The target is an acyl carrier protein from Streptomyces.

Target sequence: MDETAGVTVAPADASGPAEADVVRTVVDALSSTLGVPGGVDAHDDFFELGGNSLLAAQTVALLRRRLGVKVTVRELFTARTAAALAALIGPRVLAARS

Starting binder sequence: SDEDDEEKEEEPEDVHDEYSTIREKAKDLKVKKRILKNLKKEYEEFKNSGDEKYEDLVEELEEIIELFEKIIAEEKEELKALAAQ

Here is the predicted structure of the unmutated complex.
Amino acid sequence: MDETAGVTVAPADASGPAEADVVRTVVDALSSTLGVPGGVDAHDDFFELGGNSLLAAQTVALLRRRLGVKVTVRELFTARTAAALAALIGPRVLAARS
Amino acid sequence: SDEDDEEKEEEPEDVHDEYSTIREKAKDLKVKKRILKNLKKEYEEFKNSGDEKYEDLVEELEEIIELFEKIIAEEKEELKALAAQ
């Protein structure tokens, strides 16, 4: 009770930089997999950049390694963008960190 | 417009009403149709390979193909309604 006064060293309970970190991680994974010079924008459509099912599988495998959570090809196909995928899987990432 | 307003405004007037909406929908529909076409080709290749490491992917592709077929059919009818009245 008193420790909320400013000495809380435990990870924040819910929000903030962790969500931005997930977006950045997904953007980096897409950029690596697609080989886009200058990187992928968080709102770029994976398929308009030349993505396909095999590249999606590679992206998902990379994300599973970096984030430690389950991510599926279907979810990437449905989300189509890094921002949407990060929003979908973000709660899993936060839960897994504890 | 940095120098002259009138020089920078010589672009033809585009209609941003129903024409723009129909054009955007048609363009996106072409992208979705291309995605579906490539998915079906990849699905057949992985399914016919018999390679067990792609079994999970093949199952996911079936679901994705069904999803895209449904979306494309719905948007195709919507576009027809907008264009034909």

All structures and binding effects described here are inferred by computation, and none has been observed experimentally.

Is predicted binding stronger or weaker when the binder's Glu42 is changed to Asn? Weaker. This substitution in the first helix removes a negative charge and shortens the side chain. Neither the starting design nor the variant is placed reliably on the target, so no particular contact can be blamed. The starting design remains the parent sequence, against which variants are compared.

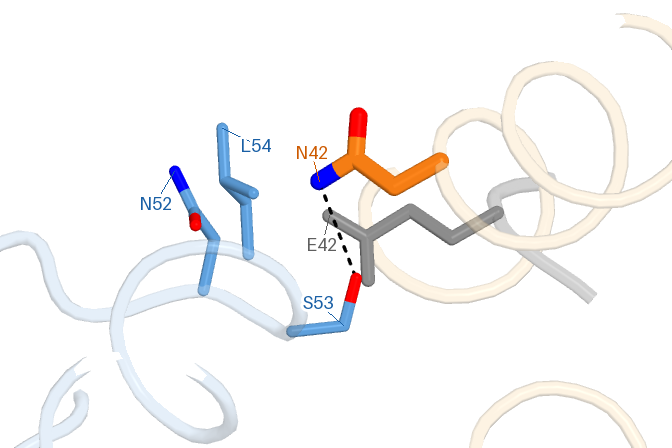
Glu42 to Asn, with the old side chain in gray, the new one in orange, and the target's Asn52, Ser53 and Leu54 in blue. Throughout, dashed lines are the polar contacts of just the one model drawn; a bond that most other predictions lack is treated as absent in the text.

Is the Glu42 to Leu variant predicted to bind less well than the parent sequence? Yes, less well. Leucine offers a hydrophobic surface but has no side-chain atoms that can hydrogen bond. The binding arrangement is again uncertain, though both a polar and a nonpolar replacement have now fared worse than glutamate.

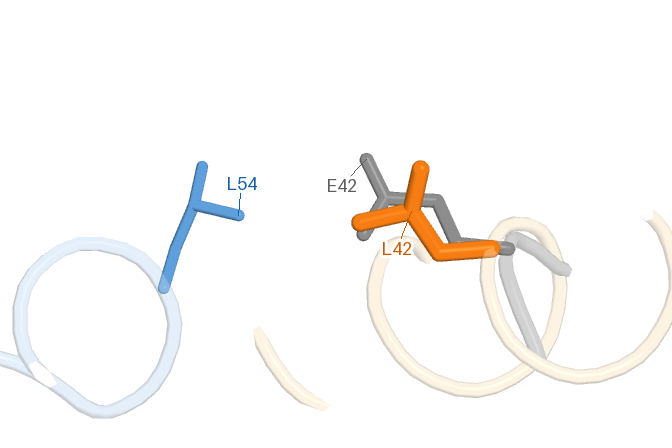
Glu42 to Leu near the target's Leu54, with the parent superimposed on the variant's pose.

What does Glu60 to Tyr do to the binder's computed affinity? It lowers it. A flexible acid in the second helix gives way to a bulky aromatic ring. With no dependable model of either complex, the cost cannot be assigned to the added bulk or the lost charge.

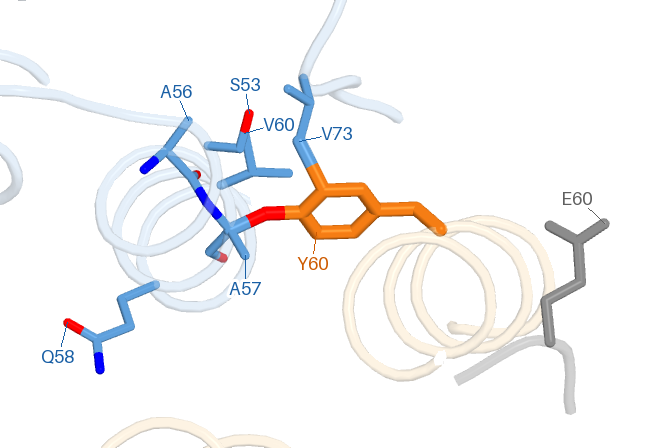
Glu60 to Tyr among the target's Ser53, Ala57 and Val73, with the parent superimposed on the variant's pose.

Is the Leu57 to Ser variant a predicted improvement over the parent sequence? No, it is a step backward. Serine is smaller, more polar and less inclined to form a helix than leucine, so it might loosen the binder's second helix. That is an inference from chemistry alone, since the docking remains unresolved.

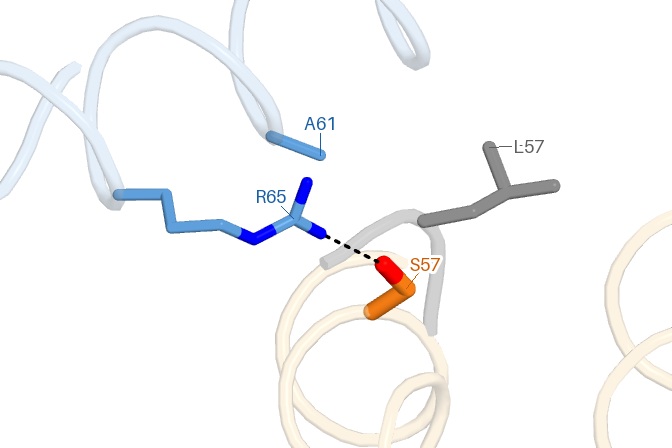
Leu57 to Ser near the target's Ala61 and Arg65, with the parent superimposed on the variant's pose.

If Lys32 to Arg and Ile64 to Phe both go into the binder, is the modelled complex more or less stable? Less stable. The first substitution keeps a positive charge on the first helix, while the second puts a large ring in place of a branched side chain on the second. There are no trustworthy contacts to compare, and either change could be responsible.

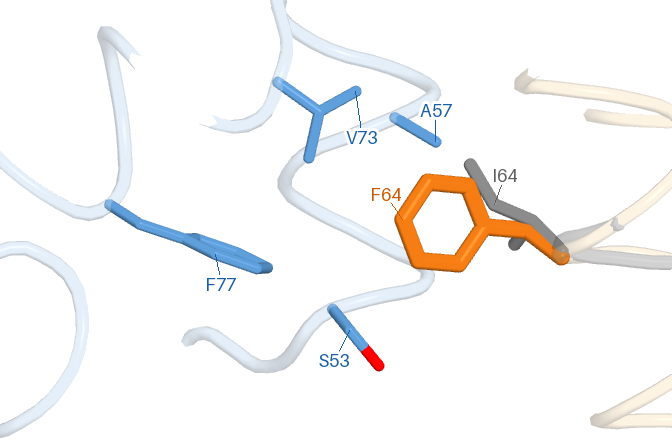
Ile64 to Phe among the target's Ser53, Ala57, Val73 and Phe77, with the parent superimposed on the variant's pose.

Is the predicted effect of Glu63 to Trp on affinity enhancing, neutral or detrimental? Neutral. This second-helix position tolerates the largest aromatic side chain, but the binder still finds no convincing place on the target. The parent sequence keeps its glutamate.

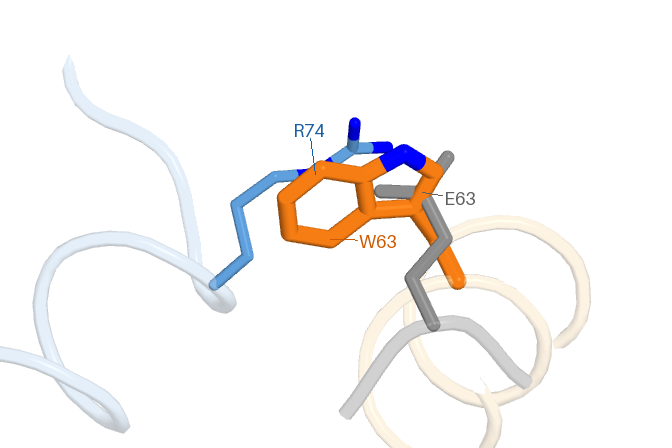
Glu63 to Trp, shown with the target's Arg74.

Which word fits the computed binding of the Glu42 to Gln variant, stronger or weaker? Weaker. Glutamine nearly matches glutamate in length and shape but carries no charge. Taken with the asparagine and leucine results, this suggests that the carboxylate itself matters, although none of these models is firm enough to identify a partner for it.

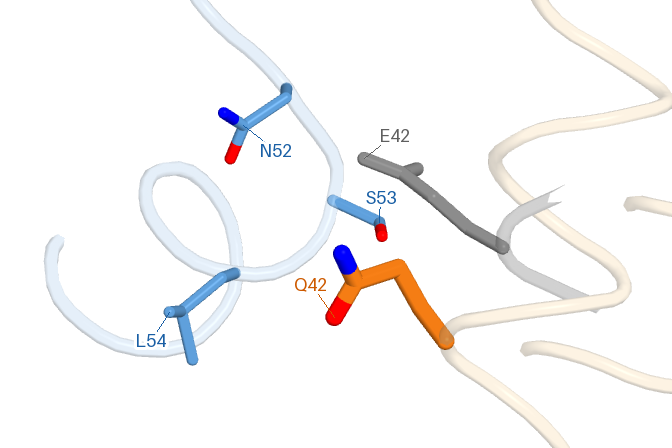
Glu42 to Gln beside the target's Asn52, Ser53 and Leu54.

Does the variant with Leu57 to Ala and Glu60 to Ala bind less well in the prediction? Yes, it does. Both substitutions trim second-helix side chains to a methyl group. Alanine suits a helix, so the loss may lie in what those side chains supplied. The pose is too uncertain to confirm this, and the two effects cannot be separated.

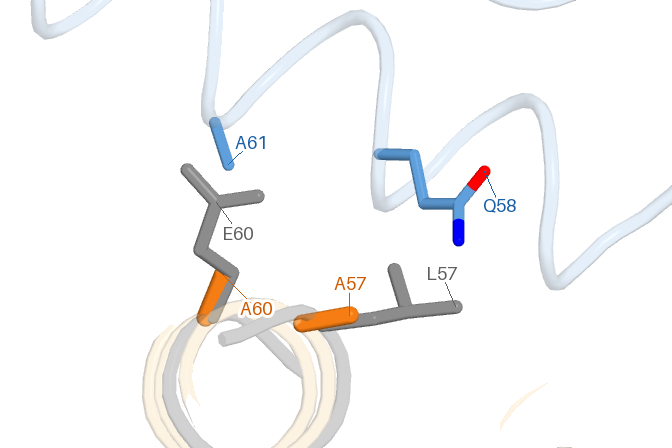
Leu57 to Ala and Glu60 to Ala near the target's Gln58 and Ala61, with the parent superimposed on the variant's pose.

What does Glu69 to Tyr do to the predicted affinity? It raises it, and the binder now settles into a credible position on the target. Yet Tyr69, on the second helix, makes no consistent contact there, so its own interactions with the target do not explain the gain. Removing a charge from a very acidic binder, or changing how its helices sit together, might help indirectly. This variant becomes the parent sequence.

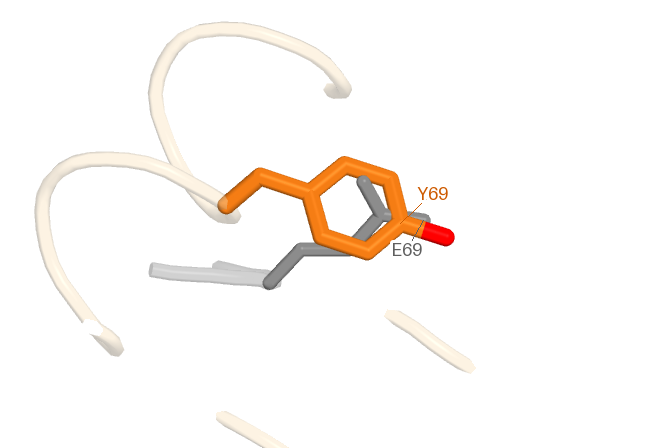
Glu69 to Tyr, with no target residue close enough to be drawn.

Does Ile35 to Phe improve on the new parent sequence in modelled binding? No, it is a large step backward. In the parent, Ile35 extends from the first helix and nestles against the target's Phe47, Phe77 and Arg80. With phenylalanine, the complex no longer has a well-defined arrangement. An aromatic ring might seem a natural partner for two others, but the likely reading is that this spot fits a compact branched side chain and has no room for a broad, rigid one.

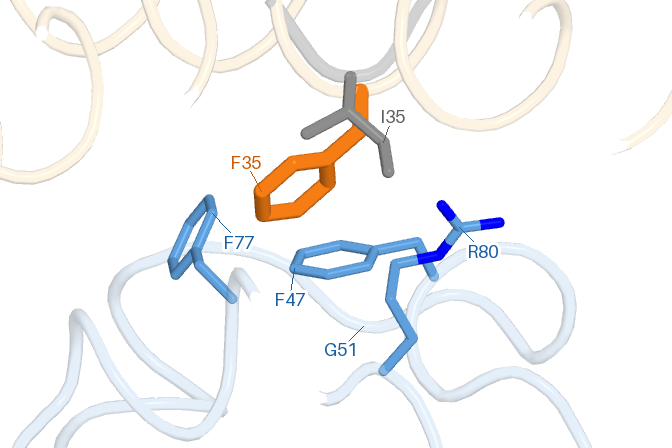
Ile35 to Phe among the target's Phe47, Gly51, Phe77 and Arg80, with the variant superimposed on the parent's pose.

With Val31 to Ile and Asp56 to Lys in the binder, is the complex expected to be more or less stable? Much more stable. Val31, on the first helix, rests against the target's Glu48, and isoleucine keeps that contact with one extra carbon, perhaps filling the space better. Position 56, on the second helix, has no lasting contact before or after, though lysine favors helices more than aspartate does and reduces the binder's negative charge. The contacts do not show which substitution matters more, and both enter the parent sequence.

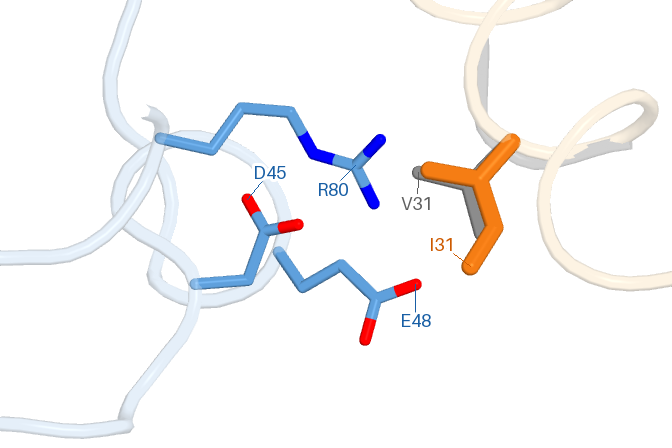
Val31 to Ile near the target's Asp45, Glu48 and Arg80.

Taken together, are Ser1 to Glu, Ile31 to Met, Glu42 to Val and Leu67 to Tyr enhancing, neutral or detrimental for computed affinity? Strongly detrimental, and the binder loses its reliable placement. Ser1, in the loop at the start of the chain, has no regular target contact in the parent, but the other three do. Ile31 leans on the target's Glu48, and Leu67, from the second helix, lies against its Arg74. Glu42 touches the target's Asn52 and hydrogen bonds to both the backbone and side chain of Ser53. Valine cannot make those bonds, which makes it a plausible suspect given the earlier losses at position 42, but no one substitution is isolated here.

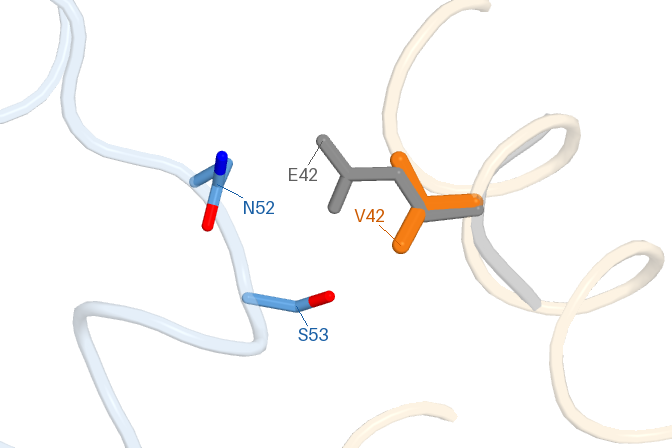
Glu42 to Val beside the target's Asn52 and Ser53, with the variant superimposed on the parent's pose.

Is the Asp28 to Lys variant predicted to bind more strongly or more weakly? Far more weakly. In the parent sequence, Asp28 on the first helix forms a salt bridge with the target's Arg80, and the variant has no dependable pose. Reversing the charge probably does double harm, removing an attraction and bringing a positive group toward the arginine.

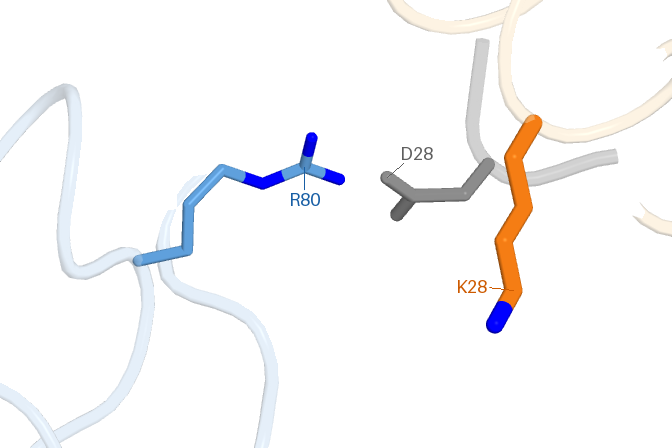
Asp28 to Lys, shown with the target's Arg80.

Is a variant combining Phe68 to Tyr, Ile71 to Met, Glu74 to Ala and Glu77 to Ala expected to bind less well than the parent sequence? No, it is predicted to bind better. All four sit on the binder's second helix. Phe68 lies against the target's Phe77, and tyrosine preserves that packing while its hydroxyl adds a hydrogen bond to the backbone of the same residue. The other three positions have no persistent target contact in either design. The new bond is the most visible explanation, but the methionine or the removal of two acids could also contribute. All four are carried forward.

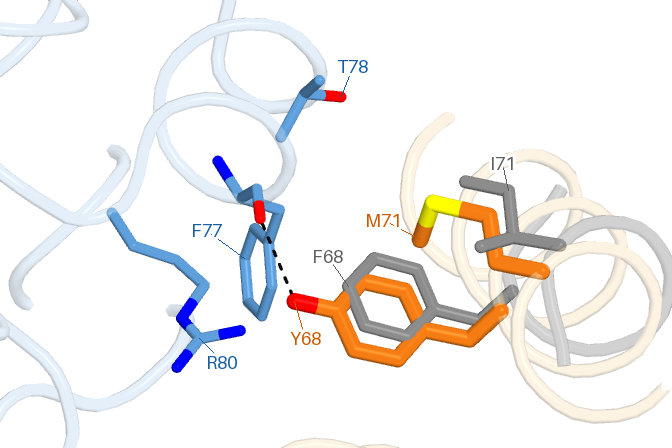
Phe68 to Tyr and Ile71 to Met, shown with the target's Phe77, Thr78 and Arg80.

How does Glu18 to Thr affect the modelled affinity? It holds steady. Neither side chain at this first-helix position engages the target consistently. Evidently, removing an acid away from the interface does not always help, and the parent sequence stays as it is.

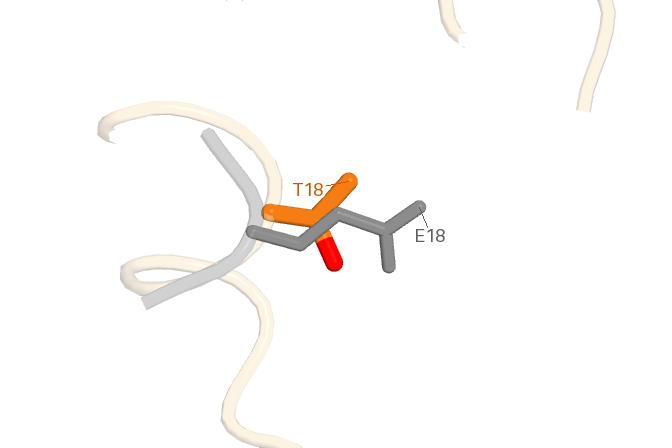
Glu18 to Thr, with no target residue near enough to appear.

Is the variant with Phe46 to Leu and Val58 to Ile an improvement in predicted binding? No, it is on par. Phe46, on the first helix, only grazes the target's Ser53 and Leu54, and leucine brushes Leu54 alone. Position 58, on the second helix, makes no sustained contact either way. Elsewhere, the binder's Glu42 gains packing against the target's Asn52 and Ser53, and the binder's Tyr54 against the target's Leu54. These shifts bring no net benefit, suggesting some tolerance at the rim of the interface, and neither substitution is kept.

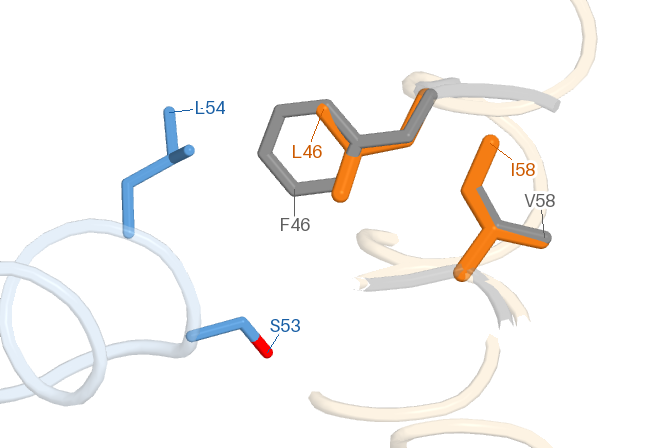
Phe46 to Leu and Val58 to Ile, shown with the target's Ser53 and Leu54.

If Ile64 to Met goes into the binder, is the computed complex more or less stable? Much less stable. Ile64 fits against the target's Val73, Arg74 and Phe77, while methionine retains only the last two. The binder's Ile31 also loses its contact with the target's Glu48, and extra packing of binder Glu42 on target Ser53 does not compensate. Isoleucine's branched shape probably seats the binder in a way that a flexible, unbranched chain cannot. The earlier loss with phenylalanine here is consistent with this, though it came with a second substitution.

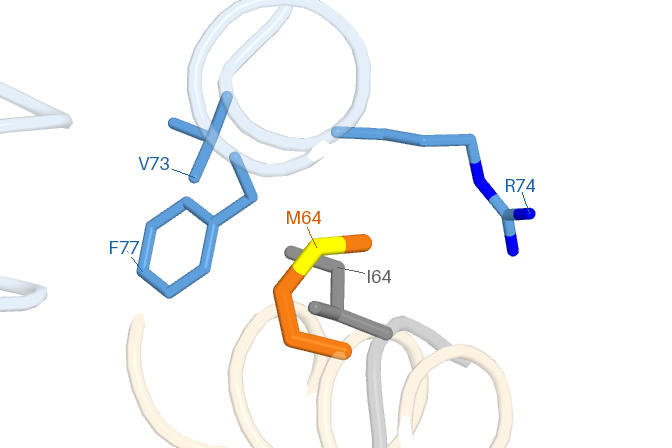
Ile64 to Met among the target's Val73, Arg74 and Phe77.

The best design overall carries Val31 to Ile, Asp56 to Lys, Phe68 to Tyr, Glu69 to Tyr, Ile71 to Met, Glu74 to Ala and Glu77 to Ala. It is predicted to bind far better than the starting design, and its interface is modelled with confidence.

Final binder sequence: SDEDDEEKEEEPEDVHDEYSTIREKAKDLKIKKRILKNLKKEYEEFKNSGDEKYEKLVEELEEIIELYYKMIAAEKAELKALAAQ

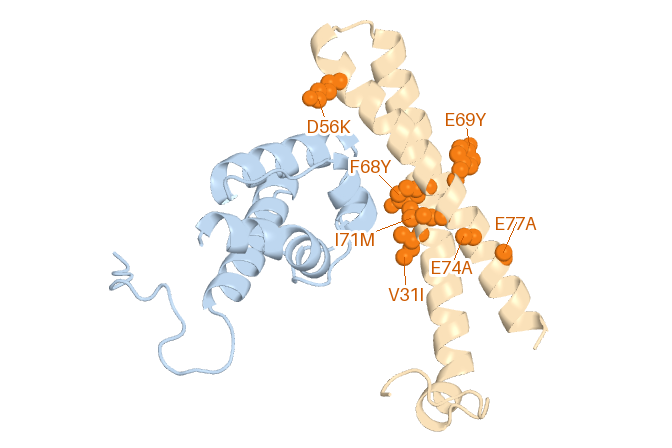
The final complex, with the target in pale blue, the binder in pale orange, and the side chains that differ from the start as orange spheres.

For this target, the predictions favor a closely fitted hydrophobic patch around its Phe77. The binder's Ile35, Leu39, Ile64 and Tyr68 all meet that residue, with Ile35 also reaching the target's Phe47 and Arg80, and Ile64 its Val73 and Arg74. Isoleucine is the preferred side chain at 35 and 64, and the best design's tyrosine at 68 supplies both a ring and a hydrogen bond to the target's backbone. Around this center, binder residues Ile31, Glu60, Leu61 and Leu67 pack against the target's Glu48, Val73, Ser53 and Arg74, respectively.

The predictions also favor two acidic anchors on the binder: Asp28 for the salt bridge to the target's Arg80, and Glu42 for the hydrogen bonds to its Ser53. The binder's Lys32 remains close to the like-charged Arg80, and no variant tests removing that charge. Positions without steady target contact, such as 69, are worth exploring too. The changes to avoid, according to these models, are a positive charge at 28, a neutral replacement at 42, and a bulkier or more flexible side chain in place of the isoleucines at 35 and 64.